User: The target is protein ApaG from Azoarcus sp.: MSKSETYRIEVEAVAEYVEAQSNPEDDHYVFAYNITIRNTGTVAARLVSRHWVITDGTGHVQEVHGQGVVGEQPLLAPGESFRYTSGSVLETAVGTMHGSYQMEASDGHRFDAPIPAFMLAMPRVLH
The starting binder is a nanobody: QWQLVESGGGLVQAGGSLRLSCTASGFTIRGADLGWYRQTAGNEREWVAWISPEGRTKYADSVKGRFTISRDNAKNTVYLQMNSLKPEDTAVYYCAAFDWLKGGLQFYMYWGQGTPVTVSS

Computed backbone of the complex, before any changes:
Amino acid sequence: MSKSETYRIEVEAVAEYVEAQSNPEDDHYVFAYNITIRNTGTVAARLVSRHWVITDGTGHVQEVHGQGVVGEQPLLAPGESFRYTSGSVLETAVGTMHGSYQMEASDGHRFDAPIPAFMLAMPRVLH
Amino acid sequence: QWQLVESGGGLVQAGGSLRLSCTASGFTIRGADLGWYRQTAGNEREWVAWISPEGRTKYADSVKGRFTISRDNAKNTVYLQMNSLKPEDTAVYYCAAFDWLKGGLQFYMYWGQGTPVTVSS
């Protein structure tokens, strides 16, 4: 079994625009994203920290580093999932996010769980 | 341990009214932005109403004039008064609280368990 099958964390992100908190006339666009983190590997792994790279519609990049998620460092056994909702503010109606979680397996092996890129978009941004 | 618990859902005839409540425990709503959302089977969750700590409100176009969001900080509770209900208002209703991180650019969002509302014709 390869390392990629042993130490495997799958991340899904679903984003939505938060109209009530947004103010486009002030270039203030709020997005929420629902994150599901699933251990599809064979070894338990703890989420230690997070790294986000957030790019707005002008190409401006915002990086976020922090310990854990939502005040936790969940330990995921094989087959377990952890879900949370977080969000970010952009100065443009569109942007993208990607990143990684820094994981530590119960055997001491450290690895990154990639967060595939996903779009942040205000509805009806069709020009 | 932070929780949001919705109540007040049920079955009501079209044209009727319901008042939903959402009580927070483990934190105070006094400084929080709060919202109501709803979801029908097979569809995405839809924003309904929002209220700021200062009492400013916003509503989705589909509910303007019929729904009113309010807050009672002393009871740690947010309300949704739903009047002139229509069958298309049938959904599971969720309350949400927005917990802004330092710097105001990031937040965590806390959800309640949901309370079902059925509007019959």
Where do they meet?

Model: Counting sequentially along each chain, rather than by an antibody scheme, binder residues 105 to 109 in the CDR3 loop form backbone hydrogen bonds with the target strand from Thr85 to Val89. Binder Trp47, Trp50 and Lys58 meet a short target helix around Ala20. All structures and binding effects here come from computation, not experiment.

User: Say whether changing binder tryptophan 100 to tyrosine and glycine 104 to leucine raises binding.

Model: It doesn't; predicted binding falls. Trp100 rests against target Val30 and Val89, and Gly104 grazes Val89. The mutant has no reliable pose, so the smaller ring and the bulk added at 104 are both possible causes.

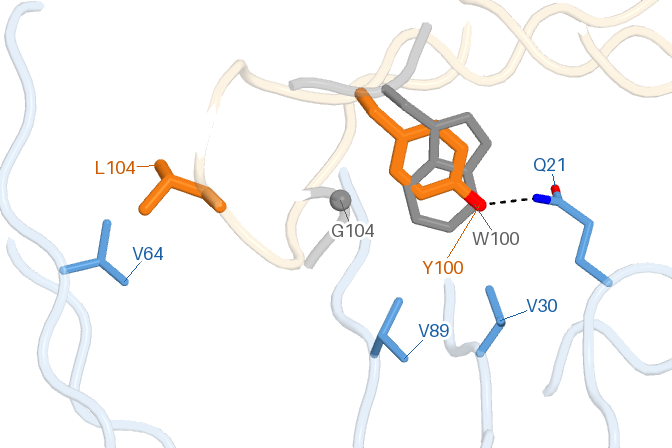
Tryptophan 100 to tyrosine and glycine 104 to leucine, with old side chains gray, new ones orange, and target residues including Val30 and Val89 blue. The close-ups each come from a single predicted structure, whose polar contacts are dashed; a bond that most other predictions lack is treated as absent in the text.

User: What does phenylalanine 107 to asparagine do to the binder's affinity?

Model: It lowers predicted affinity sharply. Phe107 lies against target Val30, Ala32, Ser86 and Gly87, while its backbone hydrogen-bonds to the last two. The mutant cannot be placed confidently; a small polar amide probably covers this largely nonpolar patch poorly.

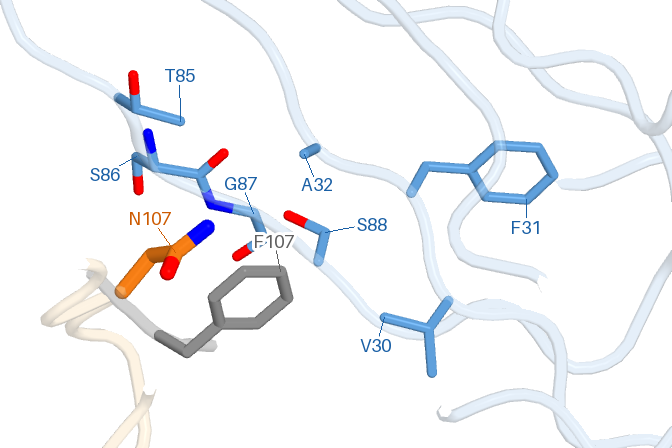
Phenylalanine 107 to asparagine, overlaid on the earlier pose near target Val30, Ala32 and Gly87.

User: Is glycine 104 to tryptophan, with phenylalanine 107 to asparagine, expected to enhance or reduce affinity?

Model: It is expected to reduce it greatly, again with no dependable pose. Asn107 alone suffices for a large loss, and a big ring at 104 does not rescue it.

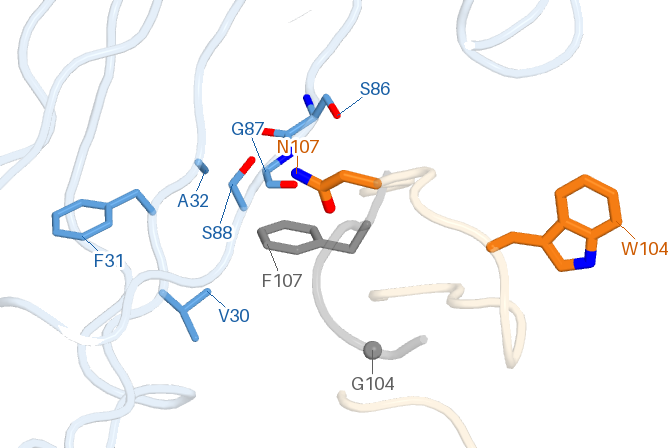
Glycine 104 to tryptophan and phenylalanine 107 to asparagine, overlaid on the earlier pose near target Val30 and Ser88.

User: Could you check whether leucine 105 to isoleucine plus tyrosine 108 to methionine gives the target a stronger partner?

Model: No, a far weaker one is predicted. Leu105 pairs its backbone with target Val89, while Tyr108 touches target Val70, Tyr84 and Ser86. The mutant's placement is uncertain. Losing the ring may matter, as may isoleucine's branching beside the backbone.

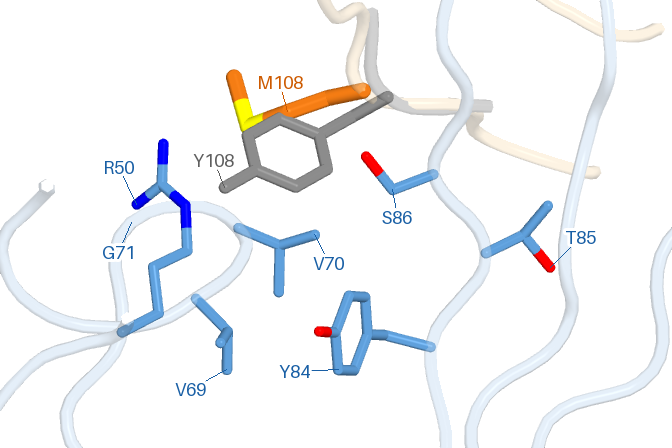
Tyrosine 108 to methionine, near target Val70, Tyr84 and Ser86.

User: Say whether tyrosine 108 to phenylalanine with tyrosine 110 to phenylalanine raises binding.

Model: It does in the prediction, and this mutant becomes the running best. Position 108 gives up a hydrogen bond to the backbone of target Val70, but keeps its packing and adds target Arg50 and Val69. Position 110 goes from grazing Val70 to resting on it. This valine-rich patch may prefer rings without hydroxyls, though neither replacement is tested alone.

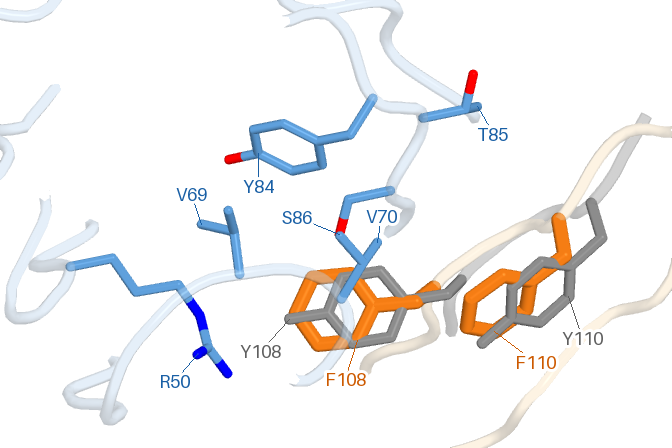
Tyrosines 108 and 110 to phenylalanine, near target Arg50, Val69 and Val70.

User: What does phenylalanine 107 to methionine do to affinity?

Model: It drops far below the running best in the model, and no trustworthy pose emerges. Since methionine is nonpolar too, the target surface around Val30 and Gly87 seems to need the ring's broad, flat shape.

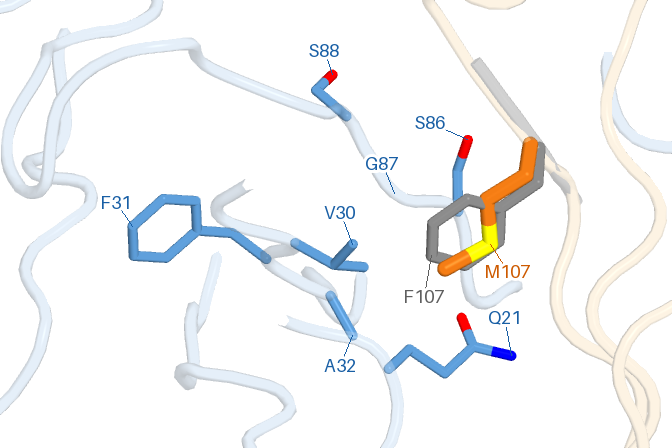
Phenylalanine 107 to methionine, near target Val30, Ala32 and Gly87.

User: Is glutamine 106 to serine, with phenylalanine 110 to leucine, expected to be enhancing or reducing?

Model: Expected to be strongly reducing. Gln106 touches target Val64 and hydrogen-bonds to target Ser88, while Phe110 covers target Val70. The smaller side chains may fall short of these partners, but there is no reliable pose to confirm that.

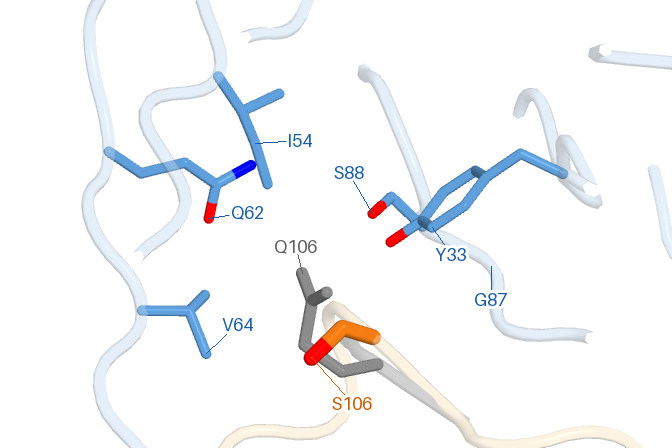
Glutamine 106 to serine, near target Gln62, Val64 and Ser88.

User: Does leucine 105 to serine give the target a stronger partner than the running best?

Model: No, a roughly equivalent one is predicted, so leucine stays. Both residues make the same backbone hydrogen bond with target Val89, suggesting that the main chain does the work here.

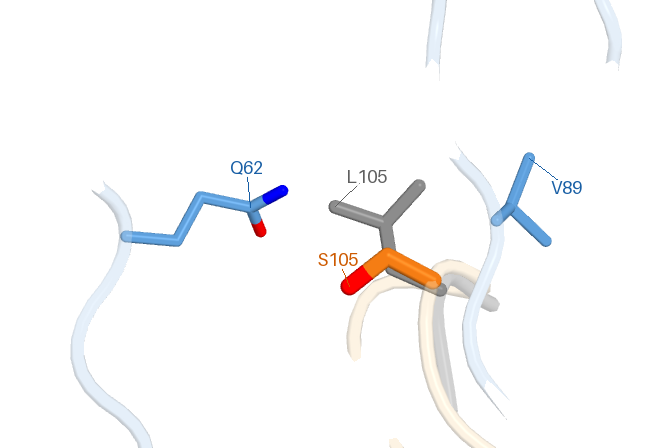
Leucine 105 to serine, near target Gln62 and Val89.

User: Say whether isoleucine 29 to phenylalanine plus phenylalanine 98 to leucine raises binding.

Model: It does, as modelled, and both are carried forward. Position 29, in CDR1, has no stable target contact before or after. Leu98 keeps target Gln21 but loses Val18, and binder Trp111 loses its hydrogen bond to target Thr85. These contacts don't explain the gain.

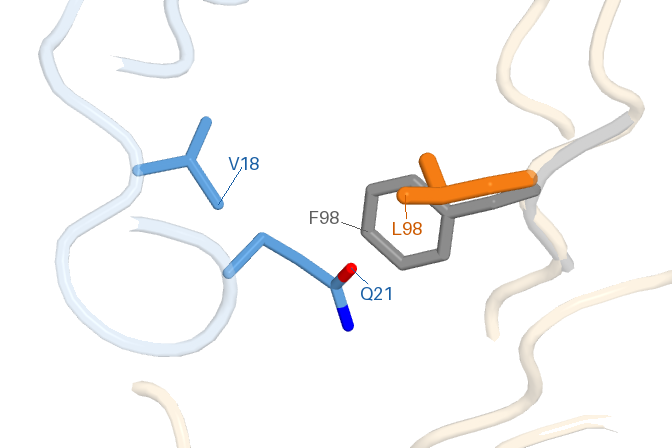
Phenylalanine 98 to leucine, near target Val18 and Gln21.

User: What do leucine 101 to tryptophan and glutamine 106 to histidine do to affinity?

Model: Nothing meaningful; predicted affinity holds steady, and neither is kept. Leu101 only brushes target Arg50, whereas Trp101 lies against Arg50 and Val64. His106 preserves the hydrogen bonds glutamine now makes to target Gln62 and Ser88. Elsewhere, binder Trp100 gains target Val30 and binder Lys102 bonds to the backbone of target Glu63, while binder Leu105 loses its packing against target Val89. Added contacts need not mean a better design.

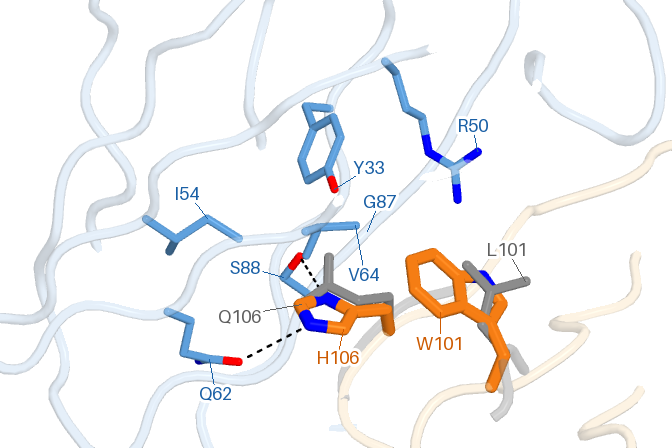
Leucine 101 to tryptophan and glutamine 106 to histidine, near target Arg50, Gln62, Val64 and Ser88.

User: Is tryptophan 50 to tyrosine expected to enhance or reduce affinity?

Model: It is expected to reduce it. Either ring at this CDR2 position meets target Ala20 and Gln21, and binder Lys58 even gains a hydrogen bond to the backbone of target Ser22. The contacts leave the loss unexplained, though the larger indole may cover the helix better.

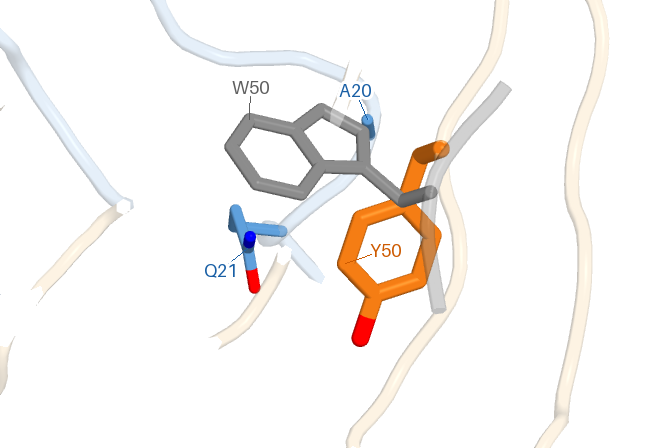
Tryptophan 50 to tyrosine, near target Ala20 and Gln21.

User: Could you check whether tryptophan 100 to methionine with glutamine 106 to valine makes a stronger partner?

Model: No, a much weaker one, by prediction. Met100 scarcely reaches target Val89, where tryptophan sits snugly. Val106 keeps target Val64, but its side chain cannot hydrogen-bond to Gln62 or Ser88. Binder Leu105 shifts its packing from target Val89 to Ile54 and Gln62, and binder Phe107 picks up target Ser88. Either replacement could drive the loss.

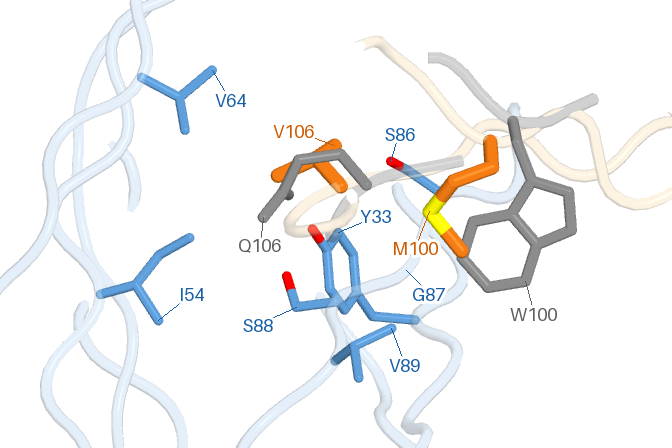
Tryptophan 100 to methionine and glutamine 106 to valine, near target Val64, Ser88 and Val89.

User: Say whether glycine 104 to proline plus leucine 105 to phenylalanine raises binding.

Model: It doesn't; computed binding falls steeply. The backbone bond from 105 to target Val89 survives, but leucine's packing there and glycine's light touch both disappear. Proline may restrict a turn that needs glycine's flexibility, or the new ring may fit poorly.

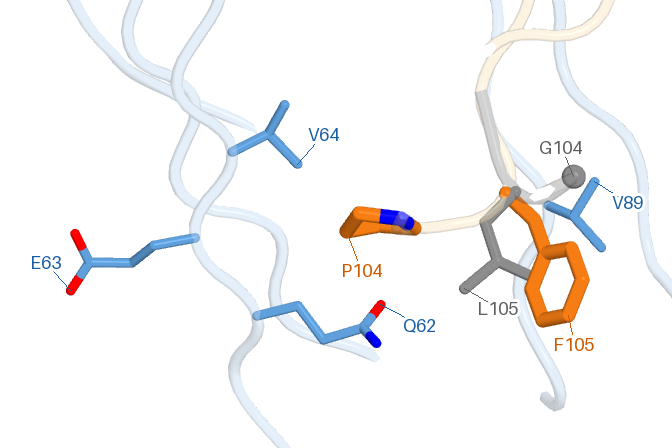
Glycine 104 to proline and leucine 105 to phenylalanine, near target Gln62 and Val89.

User: What does methionine 109 to tryptophan do to affinity?

Model: It raises predicted affinity, giving a new running best. Trp109 retains the backbone bond and packing with target Thr85, and also reaches target Val18 and Ala32. The broad indole probably buries nonpolar surface that methionine leaves open.

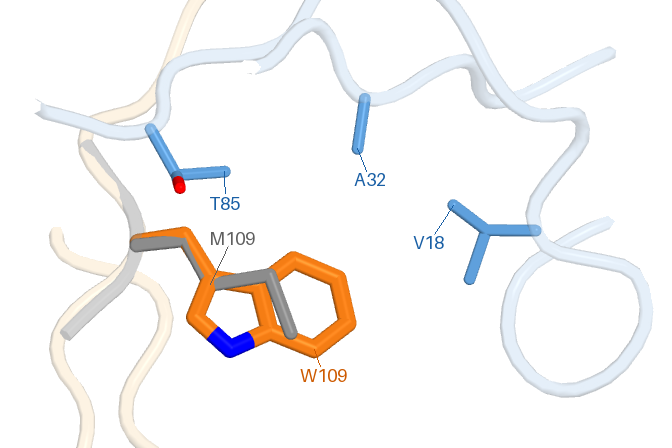
Methionine 109 to tryptophan, near target Val18, Ala32 and Thr85.

User: Is leucine 101 to isoleucine, with phenylalanine 108 to histidine, expected to be enhancing or reducing?

Model: Expected to be greatly reducing. Position 101 just skims target Arg50 either way. His108 keeps target Val70 and hydrogen-bonds to Ser86, but loses Arg50, Val69 and Tyr84. Bonds from binder Gln106 to target Gln62 and from binder Phe107 to target Ser86 also vanish, despite added packing at the target helix. The smaller, polar ring is the likelier cause, though it is not isolated.

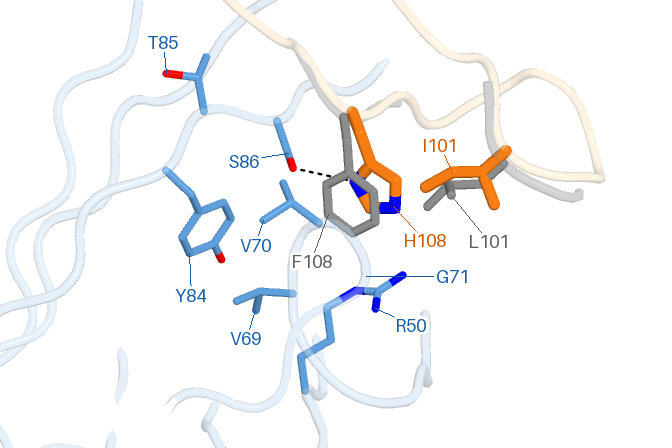
Leucine 101 to isoleucine and phenylalanine 108 to histidine, near target Arg50, Val70 and Ser86.

User: Which design is best overall?

Model: Predicted to bind far better than the start, it is this one: QWQLVESGGGLVQAGGSLRLSCTASGFTFRGADLGWYRQTAGNEREWVAWISPEGRTKYADSVKGRFTISRDNAKNTVYLQMNSLKPEDTAVYYCAALDWLKGGLQFFWFWGQGTPVTVSS
It carries isoleucine 29 to phenylalanine, phenylalanine 98 to leucine, tyrosines 108 and 110 to phenylalanine, and methionine 109 to tryptophan.

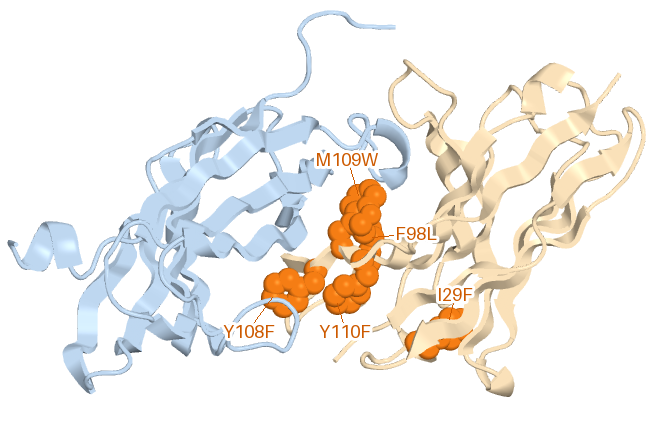
The whole final complex, with the target pale blue, the binder pale orange, and side chains that differ from the start as orange spheres.

User: What does this target want from a binder?

Model: The predictions favor a CDR3 whose backbone pairs with the target strand through binder positions 105, 107 and 109, with large, hydrophobic rings alongside. Binder Phe107 covers target Val30 and Gly87, Phe108 covers target Val69, Val70 and Tyr84, Trp109 reaches target Val18 and Ala32, and Phe110 rests on target Val70.

They also favor tryptophan at binder position 50. Less certainly, since the evidence comes from paired replacements, they favor Trp100, Gly104 and a polar side chain at 106 long enough to reach target Gln62 and Ser88. Position 105 tolerates serine. The clearest thing to avoid is losing the ring at 107; methionine or histidine at 108, and proline at 104 paired with phenylalanine at 105, also look unfavorable.